# Editing a nanobody against an Enterobacter DUF1883 protein

The surface this nanobody covers on the DUF1883 domain-containing protein of Enterobacter bugandensis spans several strands, a helix and neighbouring loops. It mixes aromatic and aliphatic side chains with glutamates, serines and exposed backbone. All structures and binding effects described here are computed, not measured.

Target sequence: MDNVVAEKLFLKENDGVRVNSNDRCAIFLLNDFELNSFISALKRGMLTPVYQSTPVEVFSPSSEIWNVVICFQGAARKIRFNMERIESLD

Starting nanobody: QVQLQESGGGLVQPGGSLRLSCAASGFPFGILFMRWYRQAPGEEREFVAFISFDVDDINYADSVKGRFTISRDNGKNTLYLQMNSLKPEDTAVYFCVALQNPGQMSWGQGTQVTVSS

Structure prediction before any mutation:
Amino acid sequence: MDNVVAEKLFLKENDGVRVNSNDRCAIFLLNDFELNSFISALKRGMLTPVYQSTPVEVFSPSSEIWNVVICFQGAARKIRFNMERIESLD
Amino acid sequence: QVQLQESGGGLVQPGGSLRLSCAASGFPFGILFMRWYRQAPGEEREFVAFISFDVDDINYADSVKGRFTISRDNGKNTLYLQMNSLKPEDTAVYFCVALQNPGQMSWGQGTQVTVSS
Repeated sequence: MDNVVAEKLFLKENDGVRVNSNDRCAIFLLNDFELNSFISALKRGMLTPVYQSTPVEVFSPSSEIWNVVICFQGAARKIRFNMERIESLD
Repeated sequence: QVQLQESGGGLVQPGGSLRLSCAASGFPFGILFMRWYRQAPGEEREFVAFISFDVDDINYADSVKGRFTISRDNGKNTLYLQMNSLKPEDTAVYFCVALQNPGQMSWGQGTQVTVSS
């Protein structure tokens, strides 16, 4: 998918990720099994992400290696983004 | 937004069974995946089981595989966790978690499961 990027990242419980972009996006934290289900659903048109204006943030429910999946709306001619880690203060 | 309400926890002897329920209310269109997590005292949260609502995929943590069964009722937006052959190590607060479109996670309040040896 042209508008989908994925990157593996370790996140501690309650840590998060922030994405800034010139395009609207949705961010999902998925383990390897969920990633396969998610990509299959996207390809089959069984889900459509609800895109939001950046910054967009998601937070980890547990300490594990996640697939950080960013789905862009694709309105920008050239998508530019960065991804920042957020450390929880609790 | 989505609200999650867990039930079915309790005190049980080793080898016993419990069935946990998680009722999801709100806009079901937005729910992509449902998960069970658990947290024992002094421990970090631990993944238990996963089910997709849209694609019928199911996976389990190795520690519960063969003993726990995740399922759902499509008509009621309810997630279940059937827990058999319970061990003292399964003692924890069990949480239902929903992954929503566009990536928000909603948590239940948790239900206590205590397996006394």

Numbering is sequential along each chain, not by an antibody scheme. Edited residues always belong to the binder, and each variant is built on the current lead, the best design so far.

1. Leu32→Tyr and Arg35→Gly alter CDR1, the first binding loop. Leu32 touches target Phe28 and Leu47, while Arg35 meets target Trp66, salt-bridges Glu34 and hydrogen-bonds to the Leu29 backbone. With these edits, the target is predicted to find the binder a far looser partner. No reliable pose emerges. Losing arginine's polar bonds is a plausible cause, though tyrosine may contribute.

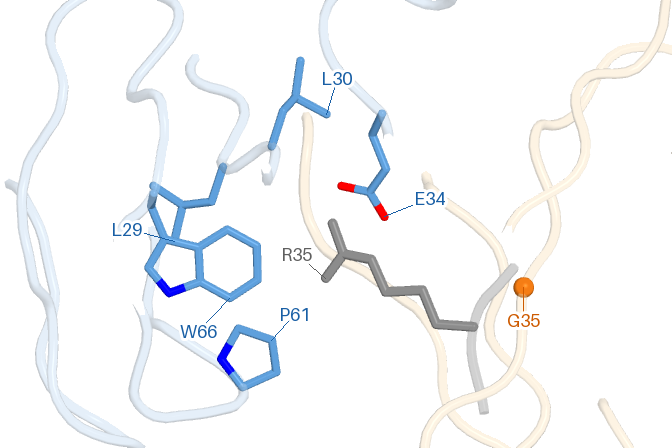
Arg35→Gly is shown near target Leu29, Glu34 and Trp66, with the old side chain gray, the new one orange and target residues blue. These views use one predicted model apiece and draw its polar contacts as dashes; the discussion ignores those that don't recur across predictions.

2. Phe33→Val in CDR1 accompanies Asn101→Tyr in CDR3. Binder Phe33 rests against target Leu30, Glu34, Ser37 and Phe38; Asn101 hydrogen-bonds to the target backbone at Thr48 and Val50. This variant is dropped, with much weaker predicted binding. Its placement is uncertain, and either reduced packing or the missing amide could be responsible.

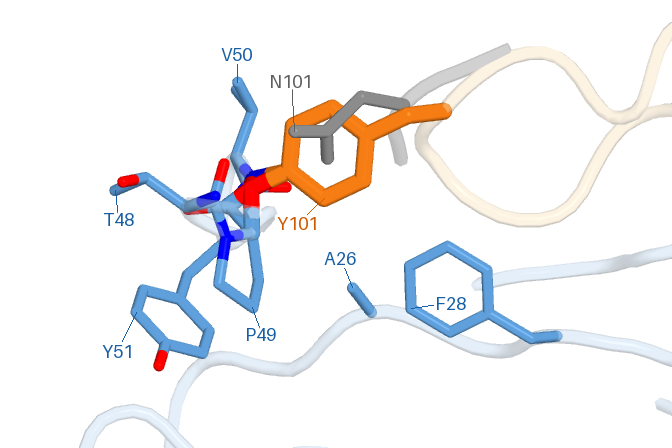
Asn101→Tyr is shown with target Phe28, Thr48, Pro49 and Val50.

3. Asn101→Asp changes only that amide beside target Thr48, Pro49 and Val50. Modelling suggests that it greatly loosens binding relative to the current lead. There is no dependable pose to inspect, but aspartate loses the side-chain hydrogen-bond donor and probably brings negative charge near backbone carbonyls.

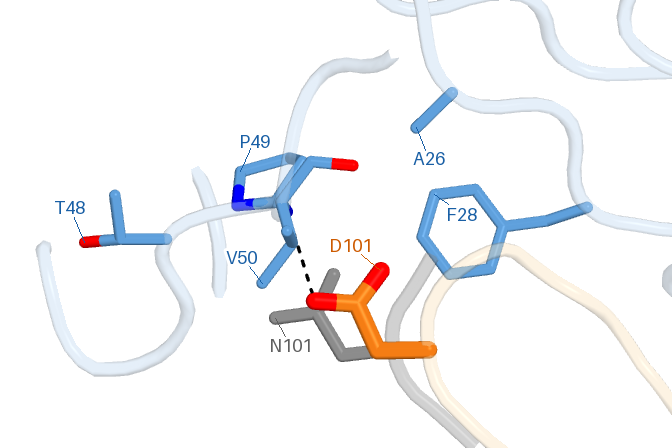
Asn101→Asp appears beside target Thr48, Pro49 and Val50.

4. Pro102→Thr replaces a CDR3 proline lying against target Val50 and Gln52. The target is expected to find this binder a tighter partner, and it becomes the current lead. Thr102 keeps the Val50 contact. Binder Asn101 exchanges its earlier contacts for a backbone-to-backbone hydrogen bond with target Val50, suggesting that removing proline's ring lets the loop settle differently.

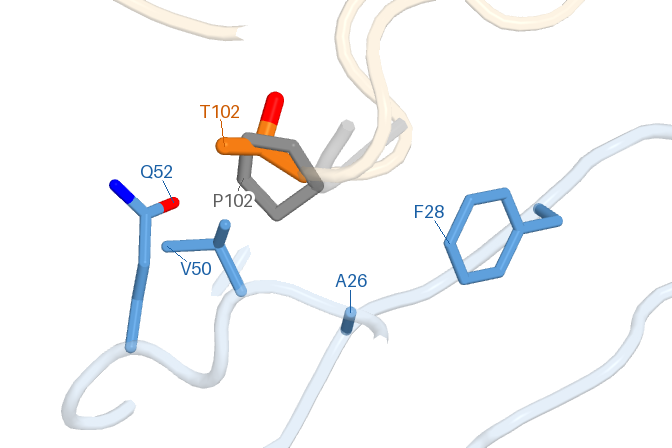
Pro102→Thr is shown with target Phe28, Val50 and Gln52.

5. Asn101→Ser and Gly103→Asn edit CDR3, where Asn101 pairs with the target Val50 backbone and Gly103 grazes target Ile27, Phe28 and Val58. The variant is discarded, as computed binding is far weaker. Asn103 reaches target Ile27, but Ser101 makes only glancing contact. The lost backbone pairing may outweigh the new packing.

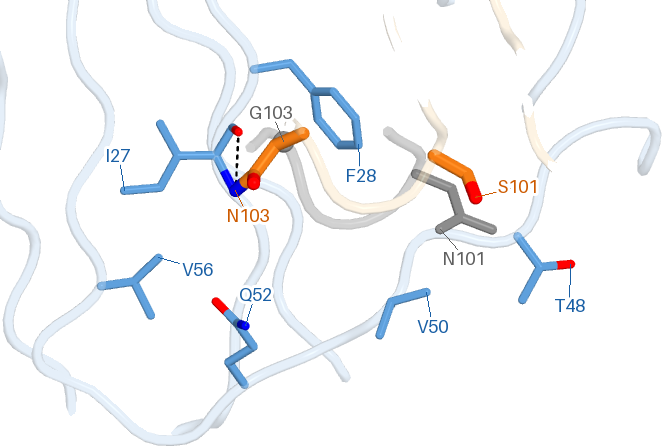
Asn101→Ser and Gly103→Asn appear with target Ile27, Phe28 and Val50.

6. Arg35→Asp reverses the charge facing target Glu34, and Gly103→Tyr enlarges a residue skimming target Ile27, Phe28 and Val58. The model suggests that the pair sharply loosens binding. It yields no trustworthy pose; repulsion from Glu34 and crowding by tyrosine are both possible.

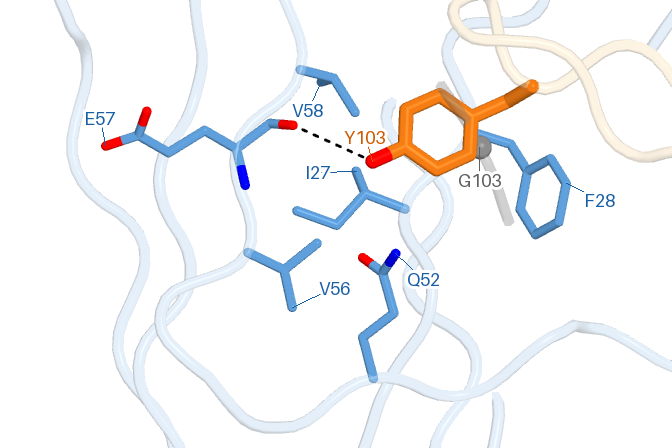
Gly103→Tyr is shown with target Ile27, Phe28 and Val58.

7. Leu32→Ile is paired with Phe50→Trp in CDR2. Leu32 touches target Phe28 and Leu47, and Phe50 touches target Phe33 and Glu34. With both edits, the target gains a predicted tighter partner, which becomes the current lead. Ile32 additionally reaches target Phe38, while Trp50 hydrogen-bonds to target Glu34 and meets Ser37. Either change could explain the gain.

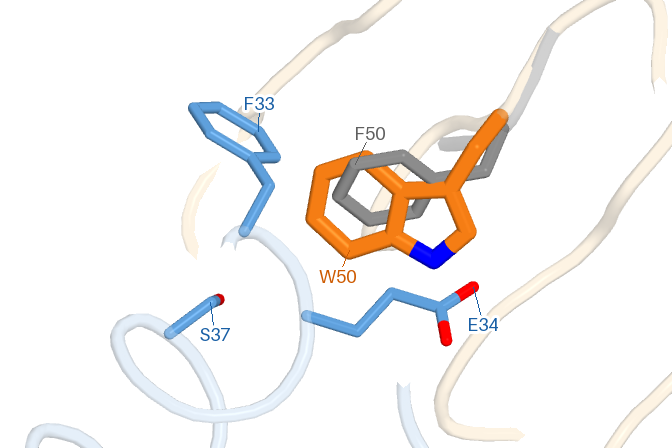
Phe50→Trp appears beside target Phe33, Glu34 and Ser37.

8. Trp50→Phe reverts the residue against target Glu34 and Ser37, while Phe53→Ile changes a CDR2 residue with no consistent target contact. This variant is a keeper, predicted to bind better, and both edits carry forward. Phe50 again meets target Phe33 and Glu34, and Ile53 finds no stable partner. The contacts do not explain the improvement, though tryptophan's hydrogen bond appears dispensable.

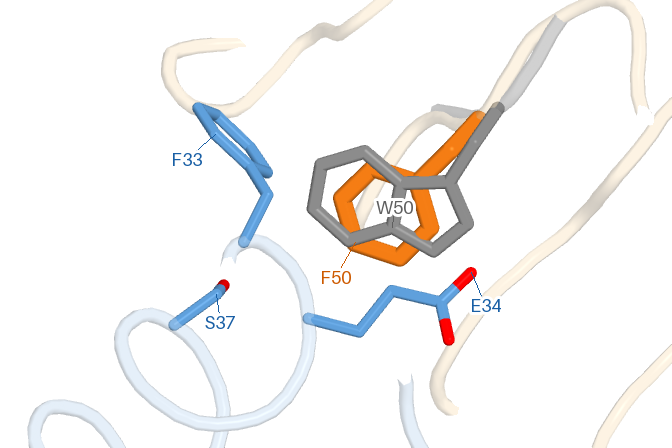
Trp50→Phe is shown with target Phe33, Glu34 and Ser37.

9. Thr102→Asn and Met105→Phe replace CDR3 residues touching target Val50 and Pro61, respectively. The modelled complex suggests looser binding than the current lead's. Both contacts survive and Phe105 adds target Leu29, so the cause is unclear. Extra contact need not mean a better fit.

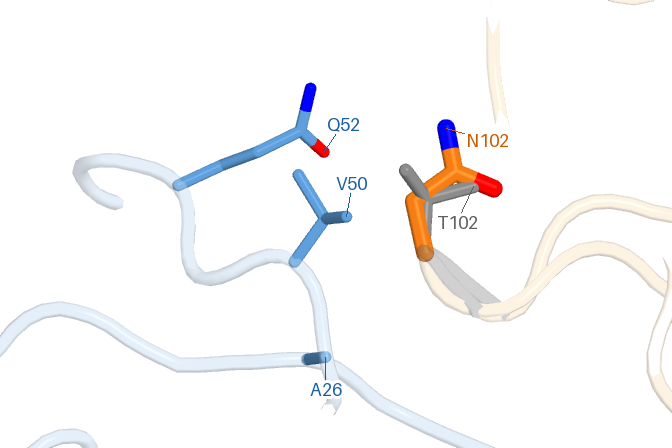
Thr102→Asn appears with target Ala26, Val50 and Gln52.

10. Ile58→Tyr and Asn59→Phe add rings to CDR2 near target Phe33, which Ile58 brushes and Asn59 lies against. If they are introduced, the target is expected to find a looser partner. Phe59 retains the contact, while Tyr58 has no lasting one. The added bulk may simply find little useful surface.

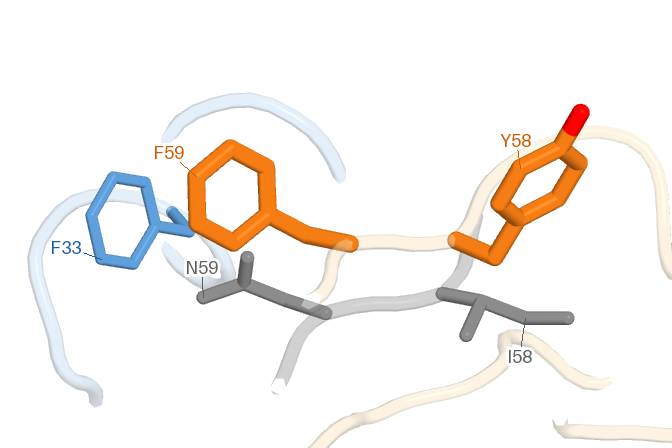
Ile58→Tyr and Asn59→Phe are shown with target Phe33.

11. Phe33→Ser removes the binder ring against target Leu30, Ser37 and Phe38, and Gly103→Asn adds a side chain near target Ile27 and Phe28. The variant is dropped for far poorer predicted binding. Ser33 loses steady contact, while Asn103 bonds to the target Ile27 backbone and touches Phe28. Those gains probably cannot replace a buried ring.

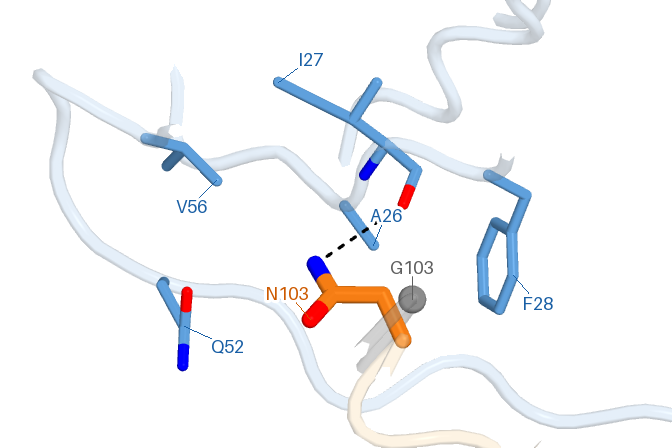
Gly103→Asn appears with target Ile27, Phe28 and Gln52.

12. Phe33→Met replaces that same binder ring, and Thr102→Val removes a hydroxyl beside target Val50. The modelled complex points to weaker binding. Met33 touches target Glu34 and Phe38 but misses Leu30 and Ser37; Val102 adds target Gln52. A flexible chain may fill the ring's place incompletely, although the valine's effect is not separated.

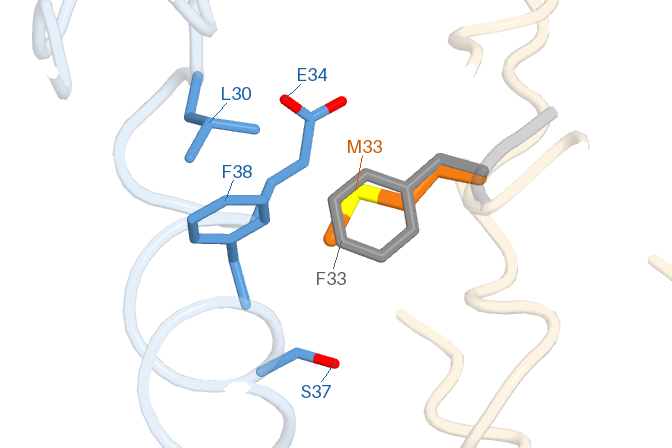
Phe33→Met is shown with target Leu30, Glu34, Ser37 and Phe38.

13. Asp57→Asn neutralizes a CDR2 residue that touches target Phe33 and hydrogen-bonds to target Ser37. This edit is predicted to give the target a looser partner. Asn57 keeps the hydrogen bond but leaves Phe33, and binder Arg45 loses hydrogen bonds to target Glu13 and Asn14. The carboxylate may help seat the binder as a whole.

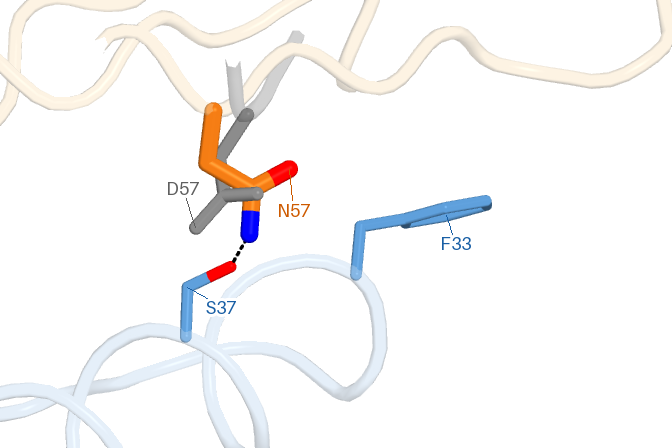
Asp57→Asn appears beside target Phe33 and Ser37.

14. Asp57→Asn now comes with Asn59→Val; both original residues touch target Phe33, and Asp57 also bonds to target Ser37. This variant is set aside, with much worse computed binding. Val59 still touches Phe33, but Asn57 no longer hydrogen-bonds to Ser37. Comparison with Asp57→Asn alone suggests that valine adds harm, perhaps by shifting its neighbours.

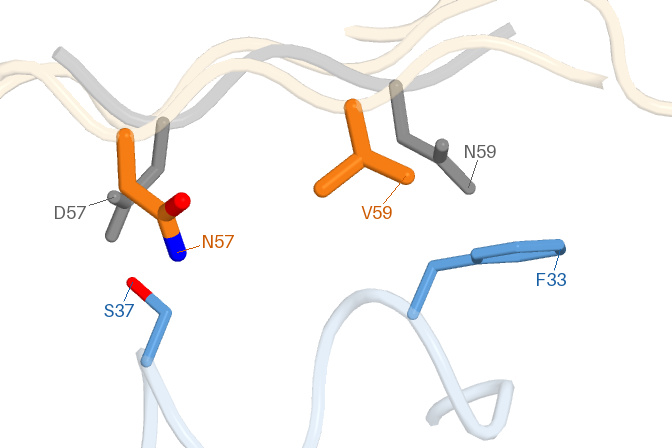
Asp57→Asn and Asn59→Val are shown with target Phe33 and Ser37.

15. Phe33→Ser removes the binder ring from target Leu30, Ser37 and Phe38, while Gln100→Ile changes a CDR3 residue grazing target Phe28. Modelling indicates a large loss of binding. Ile100 remains peripheral, Ser33 has no stable contact, and binder Ile32 loses target Phe38. The missing ring is again the likeliest cause.

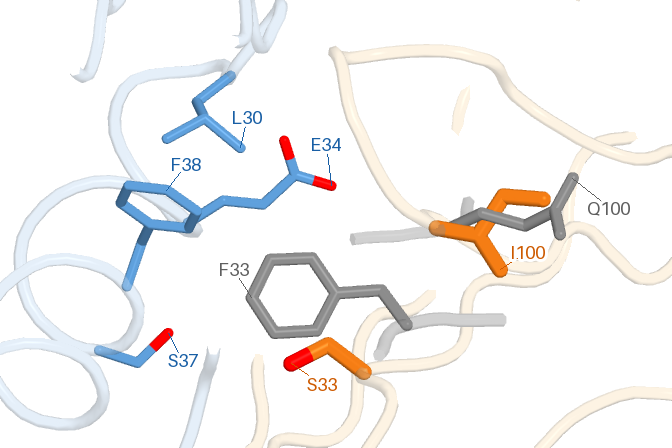
Phe33→Ser and Gln100→Ile appear with target Leu30, Ser37 and Phe38.

16. Ile32→Leu and Asp57→Gln change residues touching target Phe28, Phe38 and Leu47, and target Phe33 and Ser37, respectively. The target is expected to find this variant a looser partner. Leu32 loses target Phe38, and Gln57 loses target Phe33 while keeping the Ser37 bond. Either loss of packing could matter.

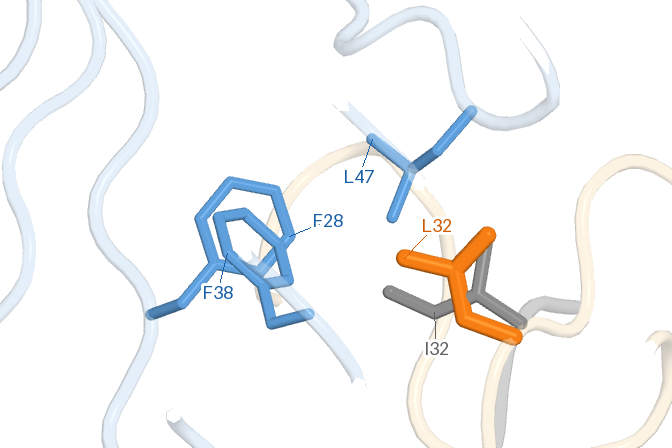
Ile32→Leu is shown with target Phe28, Phe38 and Leu47.

17. Phe50→Leu replaces the ring against target Phe33 and Glu34, and Thr102→Arg lengthens the residue on target Val50. The variant is dropped, as predicted binding falls steeply. Those contacts persist, and Arg102 adds a backbone hydrogen bond with target Gln52. Binder Arg45, however, loses hydrogen bonds to target Glu13 and Asn14, hinting at an unfavourable overall shift.

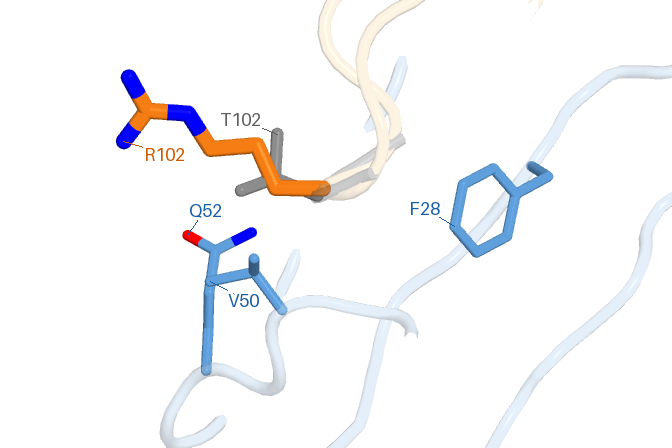
Thr102→Arg appears with target Phe28, Val50 and Gln52.

18. Ile32→Val shortens the residue on target Phe28, Phe38 and Leu47, while Phe50→Leu shrinks the one on target Phe33 and Glu34. The modelled complex suggests far looser binding. Val32 retains only Leu47, and Leu50 only Glu34. Together, the smaller side chains seem to leave the target's aromatic rings poorly covered.

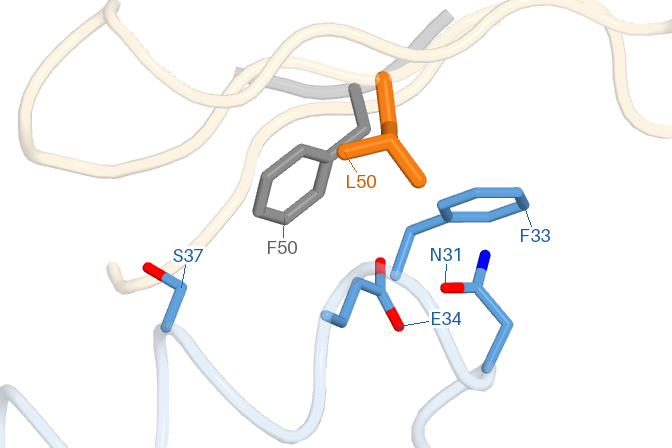
Phe50→Leu is shown with target Phe33, Glu34 and Ser37.

19. Gln100→Leu and Met105→His edit CDR3, where Gln100 brushes target Phe28 and Met105 rests on target Pro61. With these edits, the target is predicted to find a tighter partner, and both are kept. The new residues make much the same contacts, while binder Arg35 gains target Trp66 and binder Asp54 gains target Met46. The benefit may be indirect and cannot be assigned to either edit.

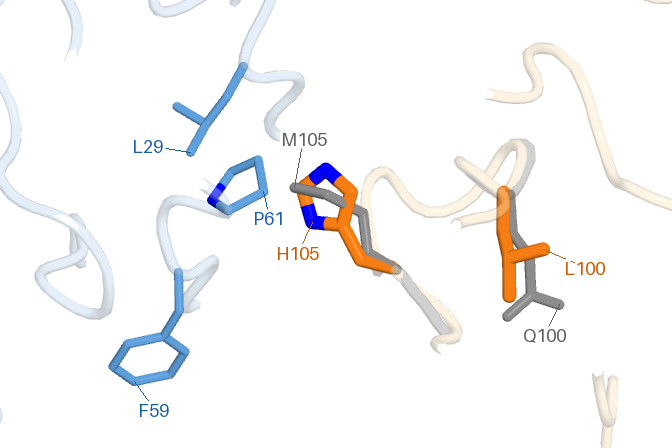
Gln100→Leu and Met105→His appear with target Leu29, Phe59 and Pro61.

The best design is variant 19, predicted to bind far better than the starting nanobody. It carries Leu32→Ile, Phe53→Ile, Gln100→Leu, Pro102→Thr and Met105→His.

Final sequence: QVQLQESGGGLVQPGGSLRLSCAASGFPFGIIFMRWYRQAPGEEREFVAFISIDVDDINYADSVKGRFTISRDNGKNTLYLQMNSLKPEDTAVYFCVALLNTGQHSWGQGTQVTVSS

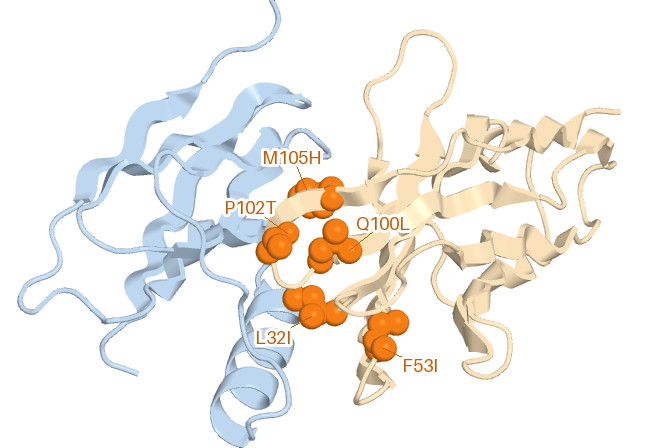
The final complex shows the target in pale blue and the binder in pale orange, with side chains that differ from the start as orange spheres.

For this target, the predictions favour well-fitted hydrophobic side chains over the helix and adjacent strand. Binder Ile32 covers target Phe28, Phe38 and Leu47, binder Phe33 sits against target Leu30 and Phe38, and binder Phe50 meets target Phe33.

Around that core, they favour matched polar groups: binder Arg35 opposite target Glu34, binder Asp57 at target Ser37, and binder Asn59 alongside. In CDR3, they prefer neutral Asn101 followed by Thr102, with backbone pairing to target Val50. Binder Tyr37, His105 and Trp107 gather around target Pro61, and binder Arg45 salt-bridges target Glu13, although the framework contacts among these are untested.

The predictions argue against shrinking the binder's hydrophobic core, removing Arg35, neutralizing Asp57 or placing an acid at position 101. Only the last two warnings rest on single edits; the others are inferred from pairs.